# Shaping a nanobody to a mixed polar and greasy surface on a Bet v I-type protein

The target is a Bet v I/Major latex protein domain-containing protein from Capsicum. The binder is a nanobody, a single antibody domain that makes contact through three variable loops (CDR1 to CDR3) and some of the framework around them. All the structures and binding effects described here are computed predictions, not laboratory measurements. Residues are numbered sequentially along each chain as shown, not by an antibody scheme.

Target sequence: MRGMKGEILLNMPAEKAWEMYRDNDIISKINPQMLAKAEYVQGDGEPGSLRCFHLGPALSNYVKQSIEKIEKVEEGRLVTYQVIDGDLRKMYNPYIVTFSFIPVQGNSNQCVAEWKAEYEPIAPAIPTPEKARDAALSFLKSFG
Starting nanobody sequence: EVQLVESGGGLVQAGGSLRLSCVASGIPISSLDLAWYRQPPGNERDWVATILSDSTYYADSVKGRFTVSRDNAKNTLYLQMNSLEPEDTATYYCWDFGNRIWGQGTLVTVSS

Computed backbone of the complex, before any changes:
Amino acid sequence: MRGMKGEILLNMPAEKAWEMYRDNDIISKINPQMLAKAEYVQGDGEPGSLRCFHLGPALSNYVKQSIEKIEKVEEGRLVTYQVIDGDLRKMYNPYIVTFSFIPVQGNSNQCVAEWKAEYEPIAPAIPTPEKARDAALSFLKSFG
Amino acid sequence: EVQLVESGGGLVQAGGSLRLSCVASGIPISSLDLAWYRQPPGNERDWVATILSDSTYYADSVKGRFTVSRDNAKNTLYLQMNSLEPEDTATYYCWDFGNRIWGQGTLVTVSS
């Protein structure tokens, strides 16, 4: 099992970033060129839920959609999911992502958004998921 | 305050090459997430290529022919277009995802 991390500073409270990430209507409006739609195909965000992300045209040649089974939620702080279908599953199995929103000590108007992936490429020629990291961090940058 | 200005468009024969430039002002280009779009005559803007940090992404129609890159010293985003086809005729725009700003565009005409 391999790992990769990325983080970015957001100019908003962690609680707001969490709400923007978790609410399908909000997240679908932030940057449609990167993320066209988020929806639950099963559940409503609790562990066991299946969330489908449909990527926007600027990323769709890389990944058109991703179906994610939510494994863990710490309300207001982090969510862990496994990609169970879609284009990332064709490159990595398993592919497990944790998004975390961490308040900045001494500044309640800022937070650190962290993307962490645990993954195994399905074949040796499959590159590390830097494209997925950079897309995720750039999308989070759009929050603010 | 952030501005994007495209240049380098023109008339070129099919099979030819052009390099488009998008100069950023008001902010270092190294801090921007950027894309190229194009608008063919009478049509909507279509995505062409994206650069996020050092990761690049291309529409199928241009993959292998177009290369996006940036030069931080010149504060410039480039689109190298090779093996141009008449279907590549469009006004080309650079886009800043973060500030949600378009440039004014540069026209590329590819004749057969």
């Amino acid at each position: 099992m391999r790992g990769m991390k990325g983080e970015i500073l957001l100019n908003m409270p962690a609680e707001k970033a969490w709400e923007m990430y978790r609410d399908n209507d909000i997240i679908s409006k932030i940057n449609p060129q990167m993320l066209a739609k988020a929806e639950y195909v099963q559940g409503d965000g609790e562990p066991g839920s299946l969330r489908c992300f449909h990527l926007g045209p600027a990323l769709s040649n890389y990944v058109k959609q991703s179906i994610e089974k939510i494994e863990k939620v710490e309300e207001g702080r982090l969510v862990t999911y496994q990609v169970i279908d879609g284009d990332l599953r064709k490159m990595y199995n398993p592919y497990i992502v944790t998004f975390s929103f961490i308040p900045v000590q001494g500044n309640s108007n800022q937070c650190v958004a962290e993307w962490k992936a645990e993954y195994e490429p399905i074949a040796p020629a499959i590159p590390t998921p830097e494209k997925a990291r950079d897309a995720a961090l750039s999308f989070l940058k759009s929050f603010g | 305050e952030v501005q994007l200005v495209e240049s380098g468009g023109g008339l070129v024969q099919a099979g030819g090459s052009l390099r488009l430039s998008c100069v950023a002002s008001g902010i270092p280009i190294s801090s921007l997430d950027l894309a190229w779009y194009r608008q063919p005559p009478g049509n909507e803007r279509d995505w062409v290529a994206t650069i996020l940090s050092d990761s690049t992404y291309y529409a199928d129609s241009v993959k292998g022919r177009f290369t996006v890159s940036r030069d931080n010293a010149k504060n410039t985003l480039y689109l190298q277009m090779n093996s141009l086809e008449p279907e590549d005729t469009a006004t080309y725009y650079c886009w800043d995802f973060g500030n949600r700003i378009w440039g004014q565009g540069t026209l590329v005409t590819v004749s057969s």

The site poses a mixed chemical problem. Target helices supply charged and polar residues, among them Lys131, Asp134, Ser138 and Lys141, while a neighbouring loop offers the greasier Met34, Pro57, Ala58 and Leu59. A binder has to satisfy the first group without wasting the second. In the starting model, CDR2 covers much of the helical surface, CDR1 reaches Ser138 and Lys141, and CDR3 sits near Ile30, Gln33 and Met34. Each design below changes one residue of the incumbent, the best design so far, and a mutation is carried forward only if it is predicted to bind better.

Design 1 is F97L. Following this mutation, the modelled complex shows essentially unchanged binding, so the starting design remains the incumbent. Phe97 is in CDR3, where its ring packs against target Gln33, Met34 and Ala58. Leu97 loses that packing in the model, but its backbone hydrogen-bonds to target Asn31. The new bond may offset the lost contact, and leucine at least keeps the position hydrophobic.

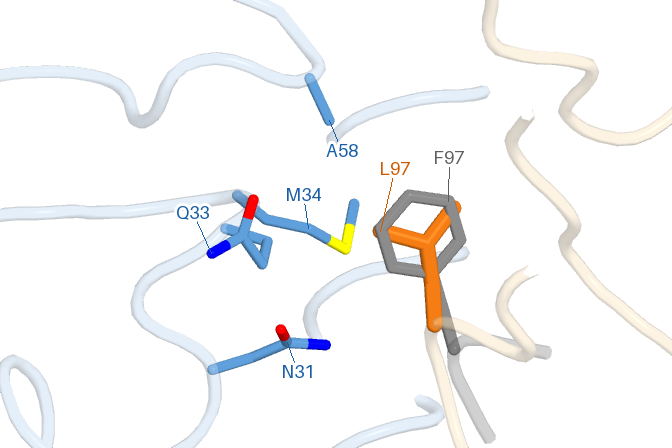
F97L in close-up, with the old side chain gray, the new one orange, and target residues Asn31, Gln33, Met34 and Ala58 blue. These views use one predicted model apiece and draw its polar contacts as dashes; the text counts only contacts that most of the models share.

Design 2 is R100D. If this mutation is made, binding is likely to be much poorer, and the incumbent stands. Arg100, also in CDR3, uses its side chain to hydrogen-bond to the backbone of target Ile30 and Ser142. Aspartate is shorter and reverses the charge, which probably costs those bonds. The model gives no reliable placement for the variant, so its actual contacts remain unknown.

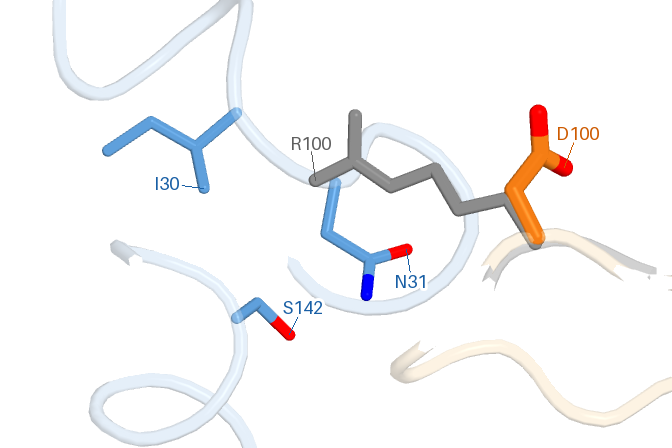
R100D laid onto the earlier design's pose, near target residues Ile30, Asn31 and Ser142.

Design 3 is D33R. Introducing it is predicted to lower binding to the target sharply, so it is not kept. Asp33 is a CDR1 residue that hydrogen-bonds to target Ser138, with target Lys141 close by. Arginine swaps a compact negative side chain for a long positive one, and repulsion from Lys141 is a plausible cause. The variant's own contacts cannot be read with confidence.

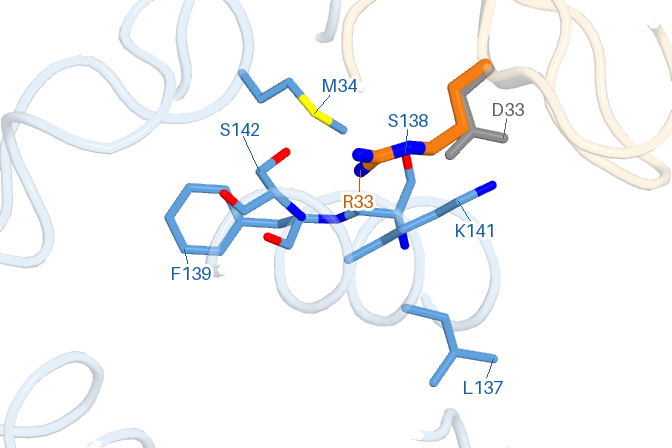
D33R laid onto the earlier design's pose, near target residues Ser138 and Lys141.

Design 4 is L52F. For this variant, the interface is predicted to bind worse, and the incumbent is retained. Leu52 lies in CDR2 and packs against target Asp134, Ala135 and Ser138. Phenylalanine is just as hydrophobic in character but bulkier, so size is the likelier problem. With no dependable pose for Phe52, that remains an inference.

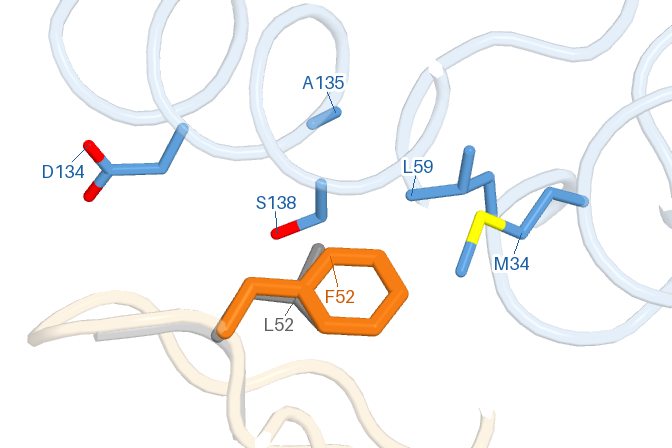
L52F in close-up, with target residues Met34, Asp134, Ala135 and Ser138.

Design 5 is T50Y. Its predicted interface score is likely far worse than that of the incumbent, which does not change. Thr50, in CDR2, is a small residue whose side chain hydrogen-bonds to the backbone of target Ala58. Tyrosine also carries a hydroxyl, but on a much larger side chain, and the space that suits threonine may not admit it. The model does not settle on a position for Tyr50.

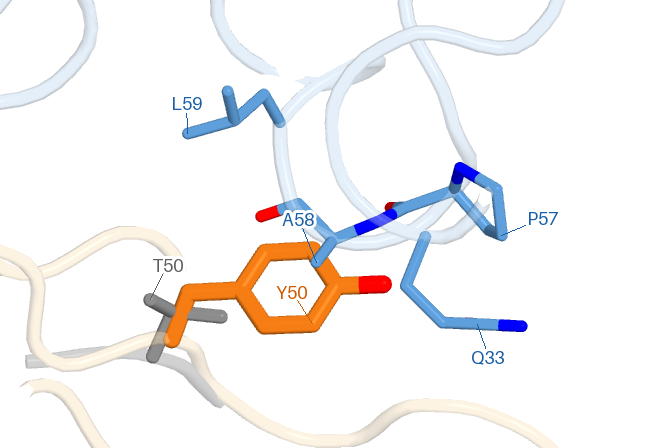
T50Y laid onto the earlier design's pose, near target residues Gln33, Pro57, Ala58 and Leu59.

Design 6 is L52Q. Set against the incumbent, this variant is predicted to bind much more weakly, and leucine stays. Position 52 is the CDR2 site seen in design 4, packed on target Asp134, Ala135 and Ser138. Glutamine is not greatly different in size from leucine but is polar, so the loss of hydrophobic character is a reasonable suspect. Its contacts are too uncertain to confirm this.

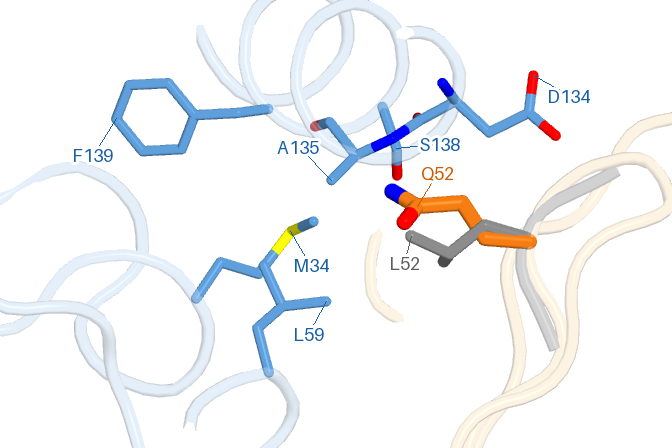
L52Q laid onto the earlier design's pose, near target residues Met34, Asp134, Ala135 and Ser138.

Design 7 is F97D. Following this mutation, the modelled complex shows severely impaired binding, and the incumbent is unchanged. Phe97 packs on target Gln33, Met34 and Ala58. Aspartate is small and charged, so it can replace neither the ring nor its hydrophobic character, which may explain why it fares so much worse than the leucine of design 1. No trustworthy contacts are available for Asp97.

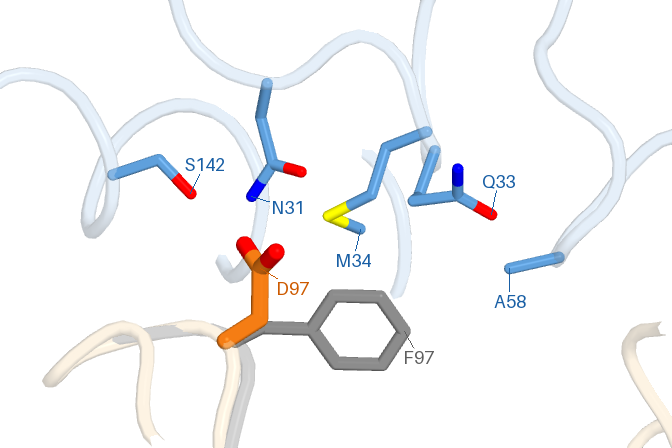
F97D laid onto the earlier design's pose, near target residues Asn31, Gln33, Met34 and Ala58.

Design 8 is D33N. If this mutation is made, binding is likely to be far poorer, so aspartate is kept. The starting contact is the hydrogen bond from Asp33 to target Ser138. Asparagine nearly matches aspartate in size and can still hydrogen-bond, but it has no charge. That points to the negative charge as the valuable feature here, perhaps because target Lys141 is near, although the pose of Asn33 is itself unreliable.

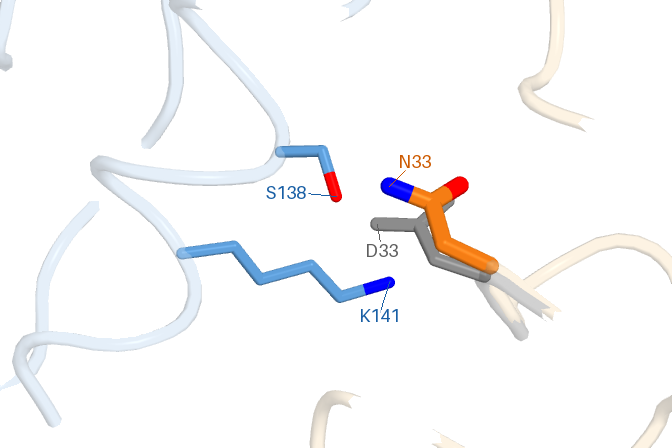
D33N laid onto the earlier design's pose, near target residues Ser138 and Lys141.

Design 9 is Y57L. Introducing it is predicted to lower binding substantially, and it is dropped. Tyr57, in CDR2, packs on target Leu59, Tyr62 and Lys131, and its side chain also hydrogen-bonds to the backbone of Lys131. Leucine removes the aromatic ring and the hydroxyl together, so this design alone cannot say which one matters. The model offers no firm contacts for Leu57.

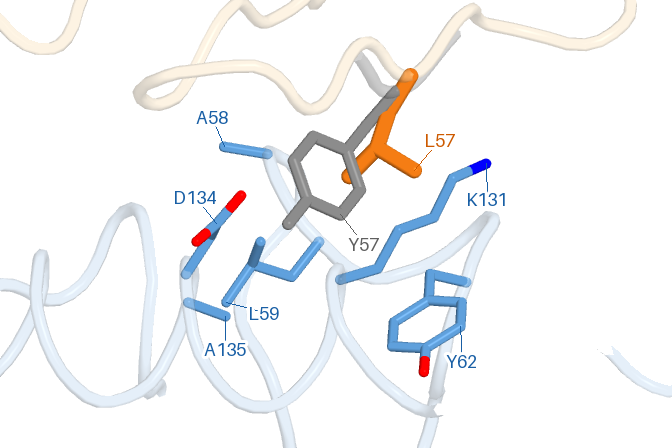
Y57L in close-up, with target residues Leu59, Tyr62 and Lys131.

Design 10 is D33E. For this variant, the interface is predicted to bind worse, and the incumbent carries on. Glutamate keeps the negative charge of Asp33 but is longer, and the original hydrogen bond to target Ser138 may not tolerate the extra length. Charge alone therefore does not appear to be enough at this position. As the placement of Glu33 is uncertain, the fate of that bond is not known.

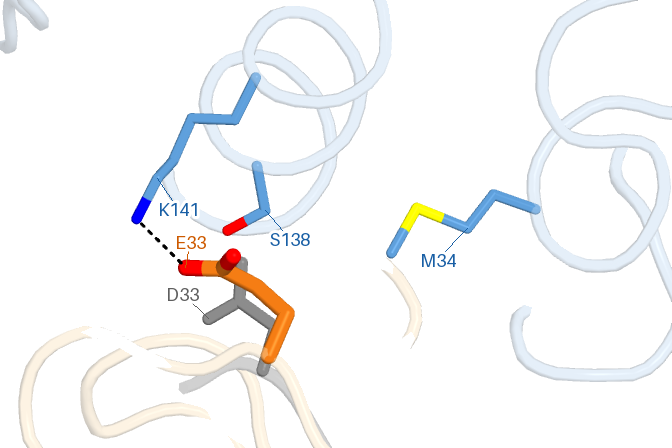
D33E in close-up, with target residues Met34, Ser138 and Lys141.

Design 11 is Y57R. Its predicted interface score is likely far worse than that of the incumbent, so tyrosine remains. Tyr57 lies against target Leu59, Tyr62 and Lys131. Arginine gives up the aromatic ring and places a positive charge near positively charged Lys131, and either change could hurt. The modelled pose is too unsure to separate them.

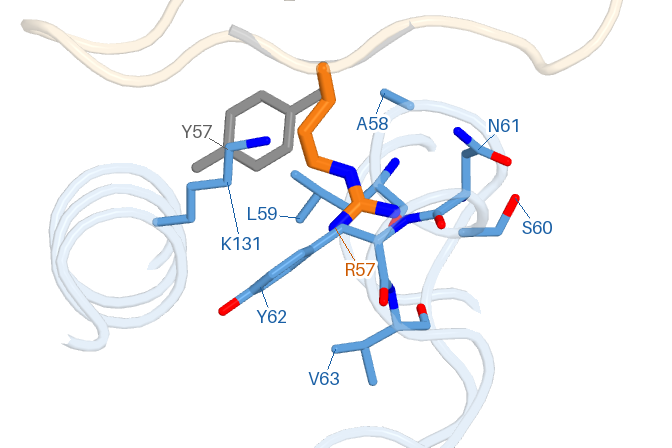
Y57R laid onto the earlier design's pose, near target residues Leu59, Tyr62 and Lys131.

Design 12 is F97Y. Set against the incumbent, this variant is predicted to bind much more weakly, and phenylalanine stays. The mutation keeps the aromatic ring that packs on target Gln33, Met34 and Ala58 and adds a hydroxyl. The added polar group may fit poorly in surroundings that are partly hydrophobic. No confident contacts exist to show where it goes.

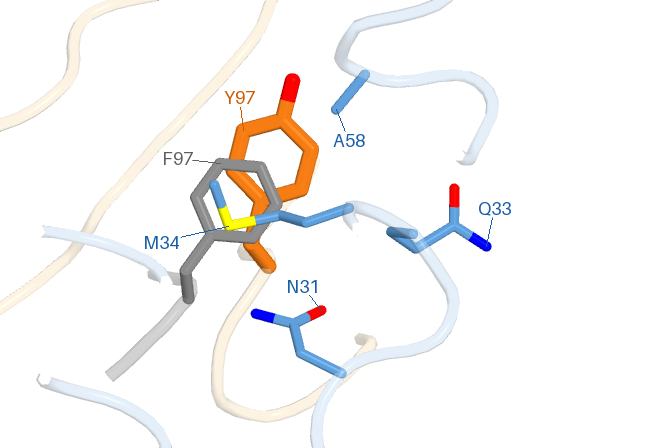
F97Y in close-up, with target residues Asn31, Gln33, Met34 and Ala58.

Design 13 is Y58R. Following this mutation, the modelled complex shows impaired binding, and the incumbent is kept. Tyr58, in CDR2, hydrogen-bonds to target Asn61 through its backbone. Arg58 has only marginal contact with Asn61. Elsewhere, Leu52 gains packing on target Met34, while Arg100 loses its bond to the backbone of Ser142. Arginine's longer, charged side chain may disturb the local fit, but the contacts do not show why a backbone bond should be lost.

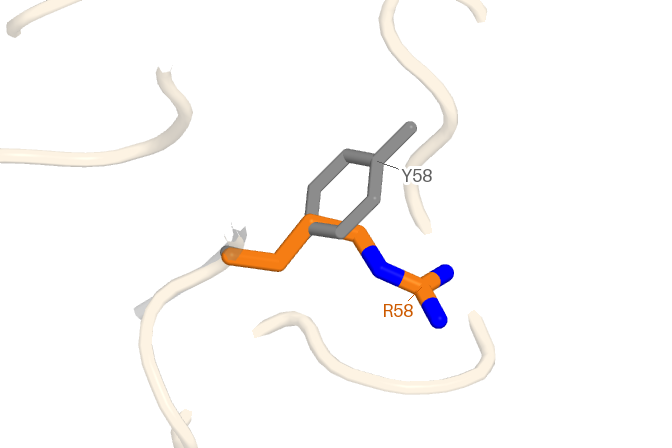
Y58R in close-up, where no target residue lies close enough to be drawn.

Design 14 is L52H. If this mutation is made, binding is likely to be far poorer, so Leu52 is retained. Its packing on target Asp134, Ala135 and Ser138 relies on a compact hydrophobic side chain. Histidine brings a polar ring, which differs in both shape and character. The model cannot place it with confidence, so the two effects stay entangled.

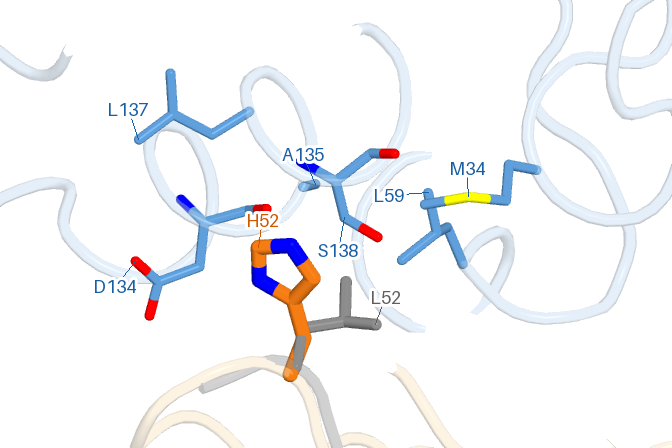
L52H laid onto the earlier design's pose, near target residues Met34, Asp134, Ala135 and Ser138.

Design 15 is R100K. Introducing it is predicted to raise binding to the target, and this variant becomes the new incumbent. Lys100 keeps the side-chain hydrogen bond to the backbone of target Ile30 but gives up the one to Ser142. Meanwhile Asp33 gains packing on target Ser138, and Ser53 on Asp134. Lysine preserves the positive charge that design 2 reversed. Why it should surpass arginine is less clear, though the new contacts elsewhere may contribute.

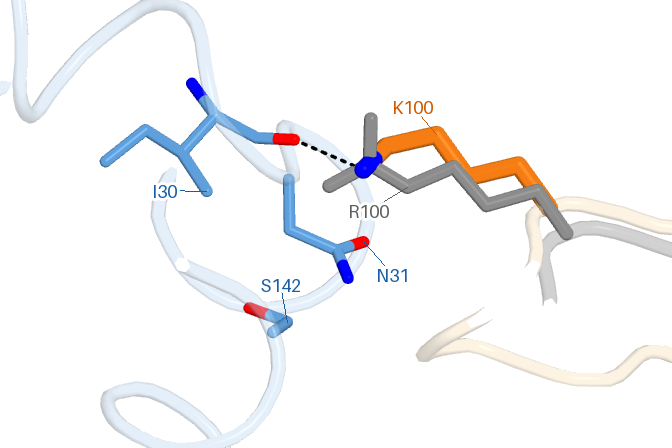
R100K in close-up, with target residues Ile30, Asn31 and Ser142.

Design 16 is Y57F, built on the incumbent that carries Lys100. For this variant, the interface is predicted to bind better, so it too is carried forward. Phe57 retains the packing on target Leu59, Tyr62 and Lys131 but loses the hydrogen bond to the backbone of Lys131. Ser53 also loses its packing on Asp134. The ring therefore seems to matter more than the hydroxyl, which may cost more to bury than its bond repays.

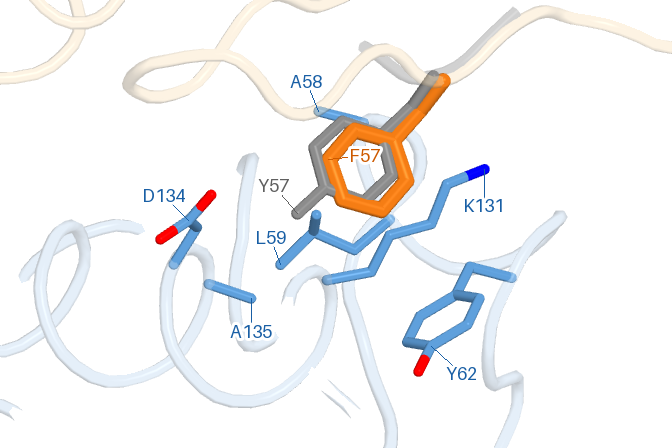
Y57F in close-up, with target residues Leu59, Tyr62 and Lys131.

The best design overall carries R100K/Y57F and is predicted to bind far better than the starting nanobody. Its modelled interface, held with moderate confidence, also shows a salt bridge between Asp33 and target Lys141.

Final nanobody sequence: EVQLVESGGGLVQAGGSLRLSCVASGIPISSLDLAWYRQPPGNERDWVATILSDSTFYADSVKGRFTVSRDNAKNTLYLQMNSLEPEDTATYYCWDFGNKIWGQGTLVTVSS

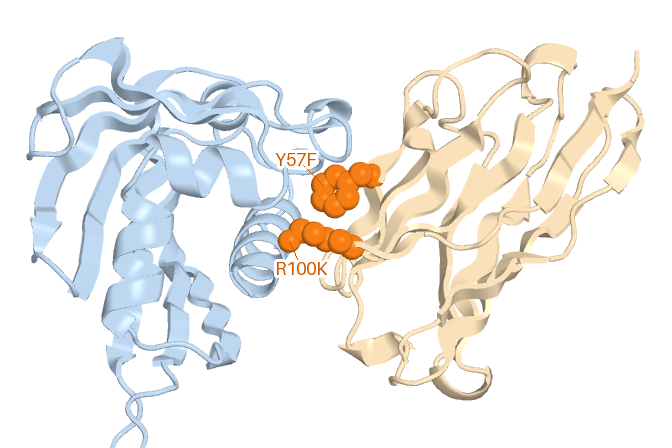
The whole final complex, with the target pale blue, the nanobody pale orange, and the side chains changed by R100K/Y57F shown as orange spheres.

What does this target want from a binder? At position 33, facing target Ser138 and Lys141, the predictions favor a short, negatively charged side chain: aspartate outranks its neutral, longer and positive replacements. At position 52, against Asp134, Ala135 and Ser138, they favor leucine over a bulkier aromatic or a polar side chain. Position 57 favors an aromatic ring over Leu59, Tyr62 and Lys131, preferably without a hydroxyl, though phenylalanine is tested only alongside Lys100.

Near Gln33, Met34 and Ala58, position 97 accepts phenylalanine or leucine about equally, while an added hydroxyl or an acid is best avoided. Position 100 favors a positive charge near the backbone of Ile30, with lysine ahead of arginine and aspartate strongly disfavored. Positions 50 and 58 each rest on a single test, which favors keeping threonine over tyrosine and tyrosine over arginine. Other modelled contacts, such as those of Tyr37, Trp47 and Ser55, are untested, so their importance remains open.